The target was an ArsR family transcriptional regulator from Bacteroidota, possibly a single domain of the full protein, and the binder was an antibody Fv.

Target sequence: MELLEVIKSLSNETRLNILKWLKDPYAHFPKEELSEEALELGVCVSDIAKKAGMSVPTVSDYLKTMAVANILIATRRGQWTYYKRNEQLLQELAMHIKNVL

Starting Fv: VH: QVQLVQSGGEVKKPGASVKVSCKASGYTLTNSSVSWVRQAPGQGLEWMGWIVPDNGVAKYAQKVQGRVSMTIDTHTSTANMELRSLRSDDTAVYYCAKKDIKTNLDDPVKGLDVWGQGTTVTVSS VL: DVVMTQSPLSLPVTLGQPASISCRSSQSLVSRAGVTFLSWFQQRPGQSPRRLIYKLSNRDSGVPDRFSGSGSGTDFTLKISRVEAEDVGVYYCMQTRQLPFTFGGGTKVEIK

Predicted structure:
Amino acid sequence: MELLEVIKSLSNETRLNILKWLKDPYAHFPKEELSEEALELGVCVSDIAKKAGMSVPTVSDYLKTMAVANILIATRRGQWTYYKRNEQLLQELAMHIKNVL
Amino acid sequence: QVQLVQSGGEVKKPGASVKVSCKASGYTLTNSSVSWVRQAPGQGLEWMGWIVPDNGVAKYAQKVQGRVSMTIDTHTSTANMELRSLRSDDTAVYYCAKKDIKTNLDDPVKGLDVWGQGTTVTVSS
Amino acid sequence: DVVMTQSPLSLPVTLGQPASISCRSSQSLVSRAGVTFLSWFQQRPGQSPRRLIYKLSNRDSGVPDRFSGSGSGTDFTLKISRVEAEDVGVYYCMQTRQLPFTFGGGTKVEIK
């Protein structure tokens, strides 16, 4: 885990909100736009941008920053890119904060 | 070999509660969703809800909303479903089923579909 | 809720002959990514259900190739090309396009 890169990528209100929404997509996104895919792949960029009230390019940059830090996992299917939380890394971060820092 | 082993059958009175356990053998539940499905005698399958182990988020069918709780203990690889305020029409075989949600780039849905053996719950006065 | 309607309720079949089971959904099961979230399950007498087909037409591991799934966004078919004695049981379609997930009412396959 690259701790400093992880912390830097979380130091943004919008990126923190995205992380919270992706914890339970069925609570934050219209059910008509979700399916079993939300468990498998996560939520596509356009839906995250719509939720954030921001442009797709801006949200895409945020999501790429979080993916480079390994906080999110990106999956591409055709023209669609989906993002979900890297729960293993987030669990490691929580344990690191508790036990080391 | 992957298996889900459920707790034994139970006979309950109306108004009581029942807790059905579902223990994974041969793997952990850390990257799996667990669904609960029931089947009344002579009837079809009814989806009751699911739970994701990573953060304990559960979603329930409206028919049982408010009476059901689903949990996963990843340390013991055990999923639990509790149904409260039992009625006679809750008499059914209750199944747990798991699906791996760990993905790969080629086919993220190809994970195993594994079902428990079923637990008979009989609600009678 | 998405309603899943199966037909027929009972399907007597002759060994070695083809069989076909229909399932219809009250709304499209196709996602924006073009994936159809329709599965087929088999429940043999006295046993737990077993998934045969996922995402419309993909057979699960260990499922014989005599089983095939096809369909459109709302109309689906499970075919058994040559029925065998072990194919007796009840077959269910299930949608996972949106919560709550729902099953069809079932089709009982039996040898006549």
């Amino acid at each position: 885990m690259e701790l400093l890169e992880v912390i830097k990528s979380l130091s943004n209100e919008t990126r923190l909100n995205i992380l919270k929404w992706l914890k339970d997509p069925y609570a934050h996104f219209p059910k008509e736009e979700l399916s079993e895919e939300a468990l498998e792949l996560g939520v596509c960029v356009s839906d995250i941008a719509k939720k954030a009230g921001m442009s797709v390019p801006t949200v895409s940059d945020y999501l790429k920053t979080m993916a480079v830090a390994n906080i999110l996992i990106a999956t591409r299917r055709g023209q669609w890119t989906y993002y979900k939380r890297n729960e293993q890394l987030l669990q490691e971060l929580a344990m690191h904060i508790k036990n080391v820092l | 070999q992957v298996q889900l082993v459920q707790s034994g059958g139970e006979v309950k009175k109306p108004g009581a509660s029942v807790k059905v356990s579902c223990k994974a053998s041969g793997y952990t539940l850390t990257n799996s969703s667990v669904s609960w499905v029931r089947q009344a005698p002579g009837q079809g399958l009814e989806w009751m809800g699911w739970i994701v182990p990573d953060n304990g988020v559960a979603k329930y069918a409206q028919k049982v909303q408010g009476r059901v709780s689903m949990t996963i203990d990843t340390h013991t690889s055990t999923a639990n479903m509790e149904l409260r305020s039992l009625r006679s029409d809750d008499t059914a075989v209750y199944y747990c089923a798991k699906k791996d949600i760990k993905t790969n780039l080629d086919d993220p849905v190809k994970g195993l579909d594994v079902w428990g053996q079923g637990t008979t719950v009989t609600v009678s006065s | 809720d998405v309603v899943m309607t199966q037909s027929p309720l009972s399907l007597p079949v002759t060994l070695g002959q083809p069989a076909s089971i229909s399932c219809r959904s009250s709304q499209s099961l196709v996602s924006r990514a073009g994936v159809t979230f329709l599965s087929w399950f088999q429940q043999r007498p006295g046993q737990s259900p077993r998934r045969l087909i996922y995402k419309l037409s993909n057979r699960d591991s260990g499922v014989p190739d005599r089983f095939s799934g096809s369909g459109s966004g709302t109309d689906f078919t499970l075919k058994i090309s040559r029925v065998e004695a072990e194919d007796v049981g009840v077959y269910y379609c299930m949608q996972t396009r949106q919560l709550p997930f729902t099953f069809g009412g079932g089709t009982k396959v039996e040898i006549k």

The site centered on an acidic, mostly helical stretch from E32 to E40, which included the hydrophobic L39. Around it lay K23, D24, Y26, D47 and E87, and the strand residues I73, W80, Y82 and K84. Target residues carry no prefix, while H: and L: mark the binder's heavy and light chains, each numbered sequentially.

All structures and binding effects here were computed and would need to be confirmed by experiment. Each step changed the reference, meaning the best design up to that point, and was compared with it.

## Step 1: Tyrosines in three loops

With H:K99Y, L:R32Y, L:R97Y and L:Q98Y, predicted binding was much weaker. H:K99 had formed salt bridges with E36 and E40, L:R32 had paired with D47 beside W80, and L:R97 had hydrogen-bonded to the backbone of E32 and L34. L:Q98 had been peripheral. The variant could not be placed reliably, so its contacts were unknown, but removing so much positive charge opposite an acidic surface was a plausible cause.

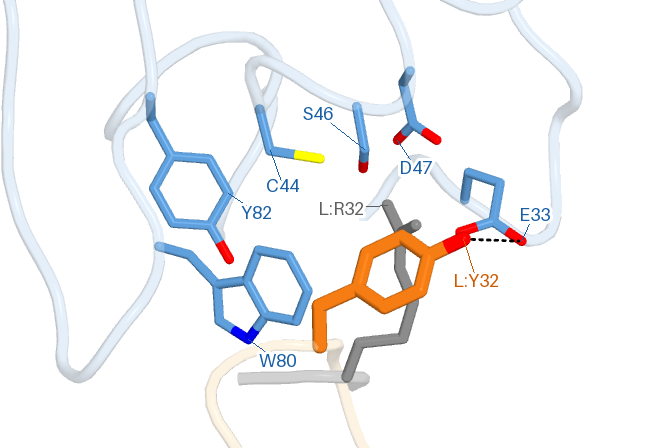
L:R32Y is shown near D47 and W80, with the old side chain in gray, the new one in orange and target residues in blue. The close-ups each come from a single predicted structure, whose polar contacts are dashed; only those that persist from model to model count as bonds in the text.

## Step 2: CDR-H3 and the light chain

The combination H:T103Y, H:D106A, L:F37G and L:R97Q underperformed badly in silico. The heavy-chain positions had contributed little direct contact, whereas L:F37 had lain against S35, E36 and E37. Glycine removed that ring, and glutamine offered a shorter, neutral substitute for L:R97. Either could have mattered, but no dependable complex emerged to show it.

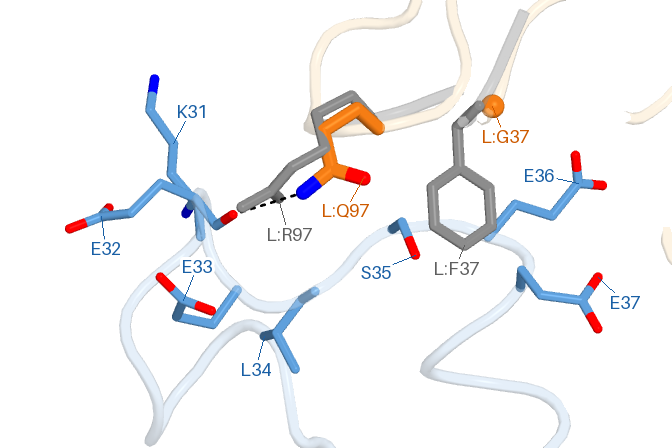
L:R97Q and L:F37G are shown along the target stretch from K31 to E37.

## Step 3: Rearranged charges

H:V57K, H:K59E, H:K99N and L:T96Y had a strongly negative predicted effect, and the binding mode became uncertain. H:V57 had touched D24, and H:K59 had formed a salt bridge with it, so glutamate at H:59 probably introduced repulsion. E36 also stood to lose both the charge of H:K99 and the small hydroxyl side chain of L:T96.

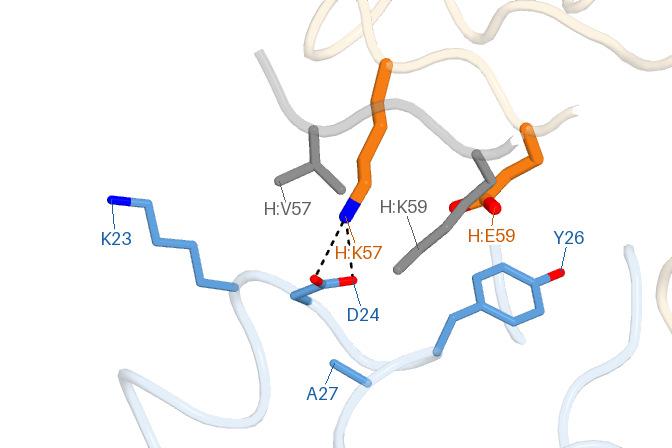
H:K59E and H:V57K are shown with K23, D24 and Y26.

## Step 4: Tryptophans and an aspartate

Predicted binding was far weaker after H:S33D, H:K59L, L:F37W and L:R97W. H:S33 had made no lasting contact, and aspartate there added negative charge against an acidic site. Leucine could not keep the salt bridge to D24, and the tryptophans enlarged side chains already in contact with the E32 to E37 stretch. Without a trustworthy structure, these remained only possible explanations.

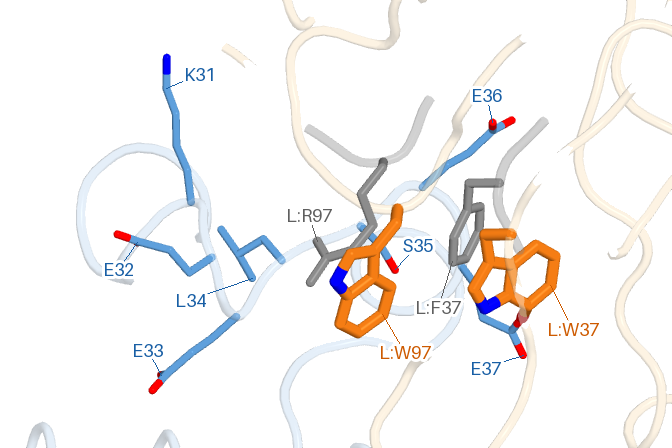
L:R97W and L:F37W are shown beside target residues K31 to E37.

## Step 5: Leucine in CDR-H1

H:S33L alone made predicted binding much stronger and became part of the reference. Where serine had not engaged the target, leucine rested against L39, suggesting that covering this hydrophobic side chain was valuable. H:V52 gave up its own contact with L39, while H:V57 reached K23 and L:R32 gained a salt bridge to E33.

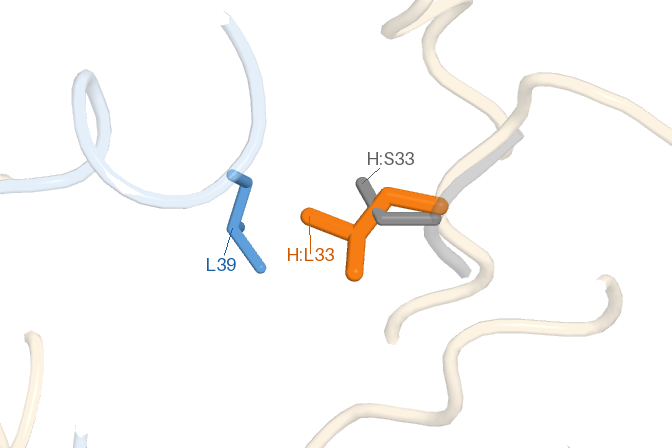
H:S33L is shown next to L39.

## Step 6: Substitutions across both chains

The variant carrying H:V57E, H:I101V, L:F37I and L:T96V fell far below the reference in silico and yielded no reliable complex. Glutamate replaced a valine lying against K23 and D24, while H:I101 had only skirted the target. The light-chain changes removed the ring beside S35 to E37 and the hydroxyl available to E36. Their separate costs could not be resolved.

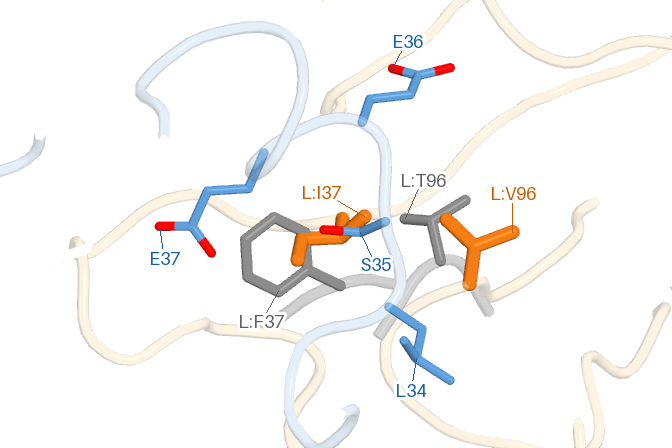
L:F37I and L:T96V are shown with S35, E36 and E37.

## Step 7: Lysine in CDR-H2

On its own, H:V57K had a large negative predicted effect. Valine had fitted against K23 and D24, but lysine only grazed them and formed no salt bridge with D24. H:N55 also lost a hydrogen bond to E87, and a new one from L:R32 to S46 did not compensate. The position appeared to favor compact nonpolar contact over a potential charge pair.

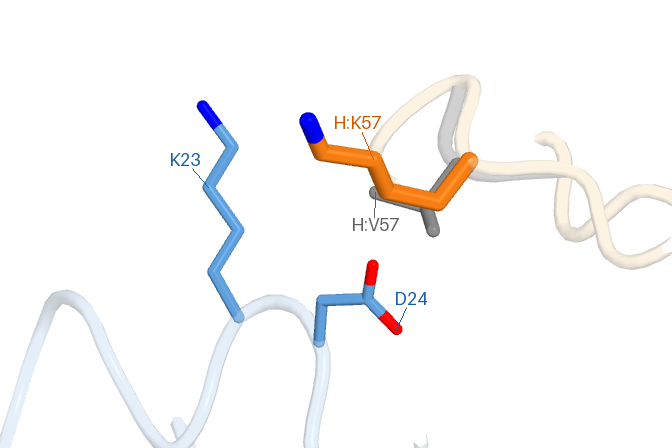
H:V57K is shown beside K23 and D24.

## Step 8: Two changes in CDR-H3

Together, H:K102G and H:G111R outperformed the reference in silico and were carried forward. Neither original residue had engaged the target consistently. Afterward, H:G102 brushed E40 and H:R111 stayed out of contact, while H:L105 settled against E40 and the L:R32 bridge to E33 disappeared. A shift in loop shape might have helped, but the contacts did not clearly explain the gain.

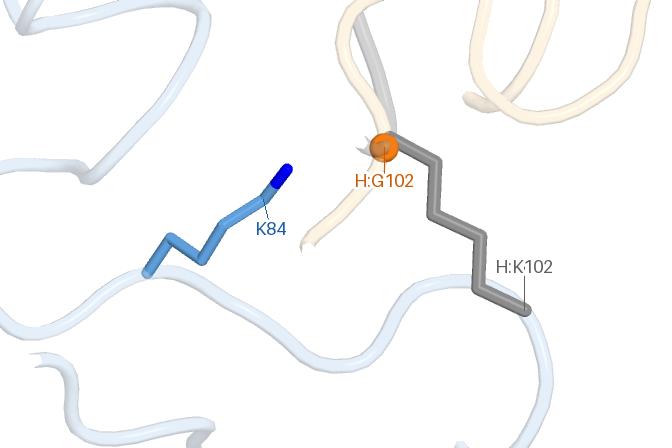
H:K102G is shown with K84.

## Step 9: The edges of the site

H:D54P, H:N55S, L:A33Y and L:R97K left predicted binding much weaker. Proline kept the contact with E87, but serine lost the hydrogen bonds H:N55 had made to E87 and the K23 backbone. L:K97 bonded to the backbone of E32 but no longer to that of L34. These losses may have outweighed the new contact of L:Y33 with W80 and Y82 and the restored bridge from L:R32 to E33.

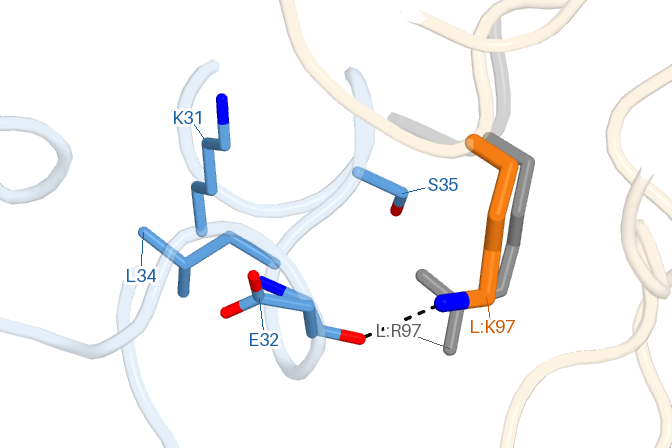
L:R97K is shown with E32, L34 and S35.

## Step 10: Isoleucines in the light chain

The predicted effect of L:A33I with L:T96I was negative. L:I33 reached E37, R77, W80 and Y82, where alanine had only approached the aromatic pair, and L:S31 gained a hydrogen bond to E37. L:I96 preserved the backbone bond to E36 but lost the side-chain one. Leaving that carboxylate without its hydroxyl partner may have cost more than the added contact returned.

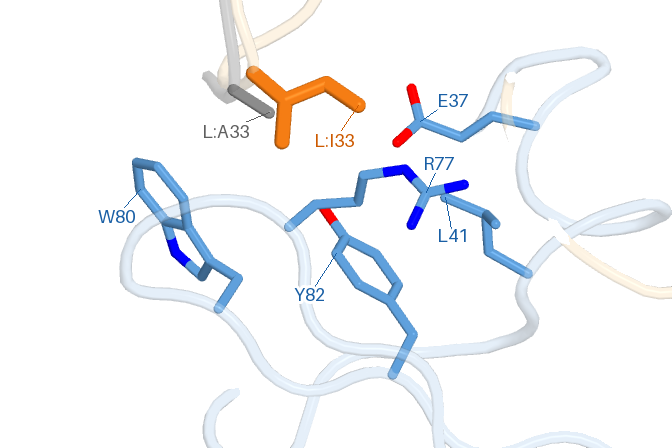
L:A33I is shown among E37, R77, W80 and Y82.

## Step 11: Larger rings and serines

H:L33F, H:V57S, L:F37W and L:T96S underperformed by a wide margin in silico. H:F33 touched E36 as well as L39, and L:S96 kept the threonine's bonds. H:S57 hydrogen-bonded to D24 but left K23, and L:W37 bonded to E37 but left S35.

Despite further new polar contacts, H:K99 lost its salt bridge to E40, H:N55 drew away from E87, and a backbone bond to K84 passed from H:I101 to H:G102. The larger rings may have disturbed the fit around the acidic helix.

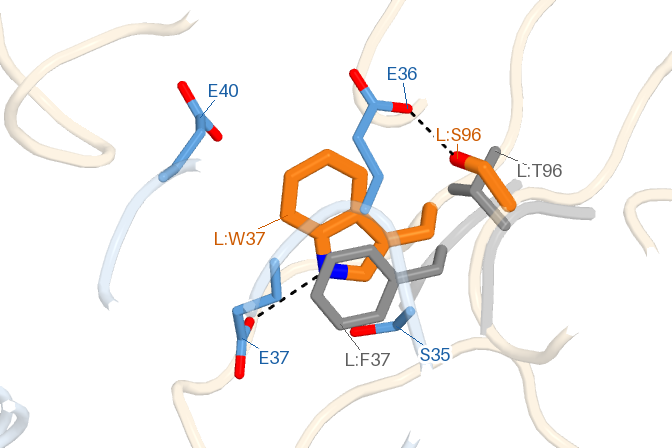
L:F37W and L:T96S are shown with S35, E36, E37 and E40.

## Step 12: Two changes in CDR-L3

Predicted binding was essentially unchanged by L:R97K with L:F101I, and neither was kept. Lysine again held only the E32 backbone, and isoleucine lost the ring's contact with E36. CDR-H3 contacts with K84 and E40 also lapsed, perhaps offset by L:S31 bonding to E37 and L:R32 pairing with E33. This suggested that L:R97K had not been the main problem in step 9.

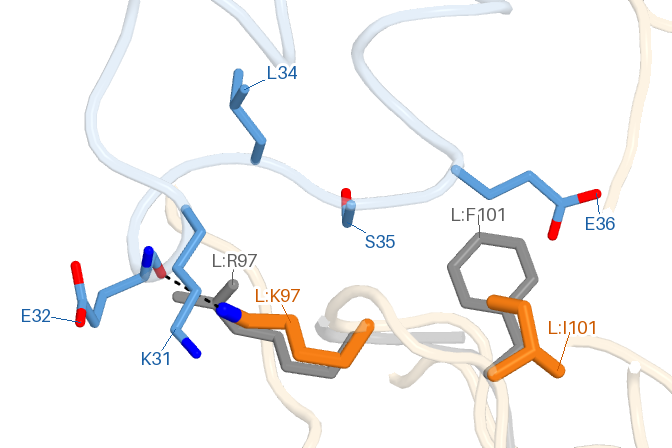
L:R97K and L:F101I are shown with E32, L34 and E36.

## Step 13: Positions around the contact surface

H:P53A, H:L112M, H:D113L and L:F101Y gave stronger predicted binding, and all entered the reference. The heavy-chain positions made no sustained target contact before or after. L:Y101 lay loosely near Y26, E36 and L39, where phenylalanine had pressed against E36. Elsewhere, L:K55 gained a salt bridge to E37 and L:A33 met W80. The benefit seemed indirect, perhaps through loop positioning or reduced negative charge, and could not be assigned to one change.

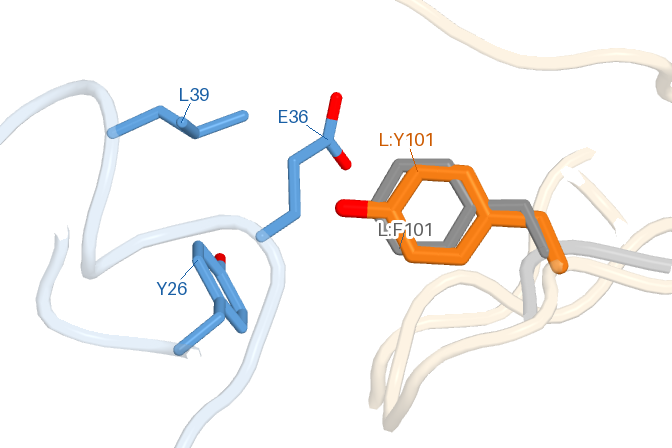
L:F101Y is shown with Y26, E36 and L39.

## Step 14: Position 101 in each chain

Pairing H:I101D with L:Y101T produced a sharply negative predicted effect. Aspartate kept the backbone bond to K84 but lost the isoleucine's contact with L39 and E40, and L:T101 did not reach the target. L:R97 gained contact with S35, but H:T103 left I73, L:A33 left W80 and L:K55 lost its bridge to E37. An acid replacing a hydrophobic side chain beside E40 was a likely contributor.

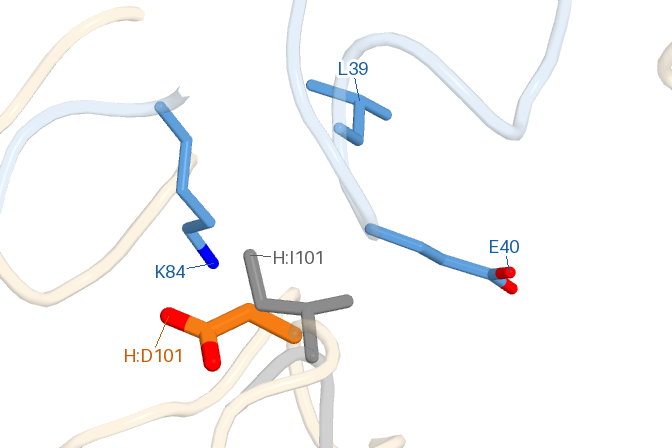
H:I101D is shown with L39, E40 and K84.

## Step 15: Threonine in CDR-L3

L:Q98T performed about as well as the reference in silico and was not adopted. Glutamine had only skimmed K31, E32 and L34, so little was apparently lost when threonine fell out of contact. H:I101 slipped from L39 and H:R111 approached the like-charged R77, with no clear net consequence.

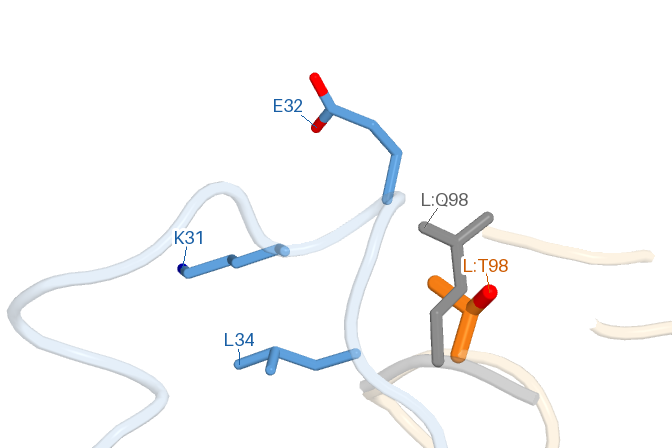
L:Q98T is shown near K31, E32 and L34.

## Step 16: Four contacting positions

Predicted binding became far weaker with H:V57E, H:I101N, H:T103F and L:T96I. Polar residues replaced nonpolar contacts with K23 and D24 and with L39 and E40, a bulky ring replaced the threonine against I73, and E36 lost its hydroxyl partner. The variant's placement was too uncertain to show which mattered most.

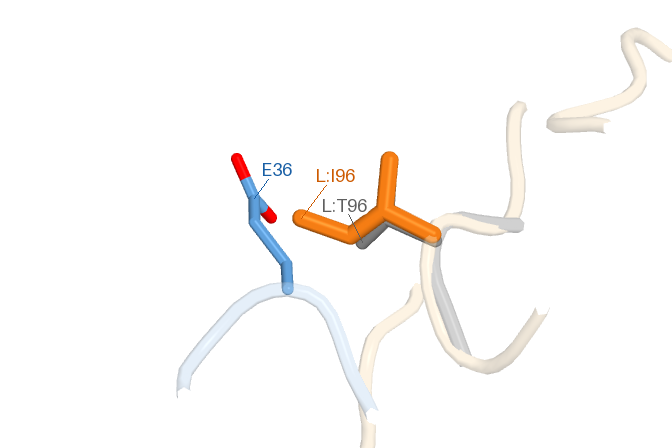
L:T96I is shown with E36, with the variant laid onto the earlier design's pose.

## Step 17: Tyrosine in CDR-L3

The single change L:L99Y underperformed the reference in silico. Tyrosine lay against Y26 just as leucine had, adding no new partner, while L:A33 lost its contact with W80. The larger ring may have shifted the light chain, though the contacts offered only a partial explanation.

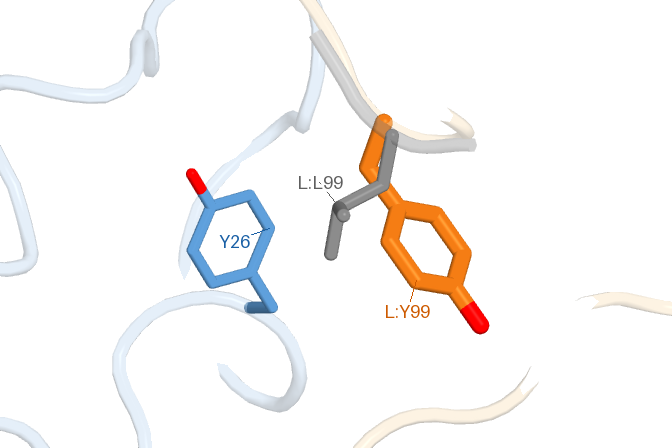
L:L99Y is shown beside Y26.

## The resulting design

The best design was the one from step 13, carrying H:S33L, H:P53A, H:K102G, H:G111R, H:L112M, H:D113L and L:F101Y. Its predicted binding was much stronger than that of the start, and its interface was modelled with confidence.

Final Fv: VH: QVQLVQSGGEVKKPGASVKVSCKASGYTLTNSLVSWVRQAPGQGLEWMGWIVADNGVAKYAQKVQGRVSMTIDTHTSTANMELRSLRSDDTAVYYCAKKDIGTNLDDPVKRMLVWGQGTTVTVSS VL: DVVMTQSPLSLPVTLGQPASISCRSSQSLVSRAGVTFLSWFQQRPGQSPRRLIYKLSNRDSGVPDRFSGSGSGTDFTLKISRVEAEDVGVYYCMQTRQLPYTFGGGTKVEIK

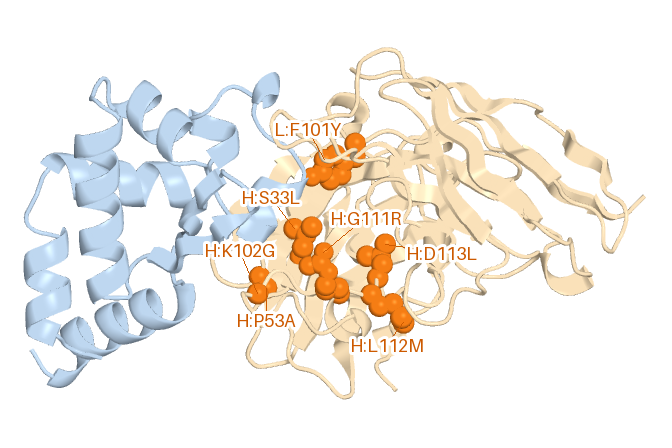
The whole final complex is shown with the target in pale blue, the binder in pale orange and the side chains that differ from the start as orange spheres.

## What the predictions favored

The predictions favored hydrophobic cover for L39, supplied by H:L33 alongside H:W50 and H:I101. Single changes gave the firmest evidence, supporting leucine over serine at H:33, valine over lysine at H:57 against K23 and D24, and leucine over tyrosine at L:99 against Y26.

Around these contacts, the favored design met the target's acids with basic side chains: H:K99 at E36 and E40, L:K55 at E37 and E40, H:K59 at D24 and L:R32 at D47. Hydrogen bonds came from the small hydroxyl side chain of L:T96 to E36, from H:N55 to E87 and the K23 backbone, and from L:R97 to the backbone of E32 and L34. The ring of L:F37 covered S35 to E37. Support for these roles was less direct, since they were changed only in groups or, for H:W50 and L:K55, not at all.

The predictions argued against removing those charge pairs, placing acids near D24 or E40, and enlarging side chains that already fitted, since extra contacts often accompanied weaker predicted binding. L:Q98 tolerated threonine, and positions with little direct contact, particularly in CDR-H3, appeared to offer room for improvement.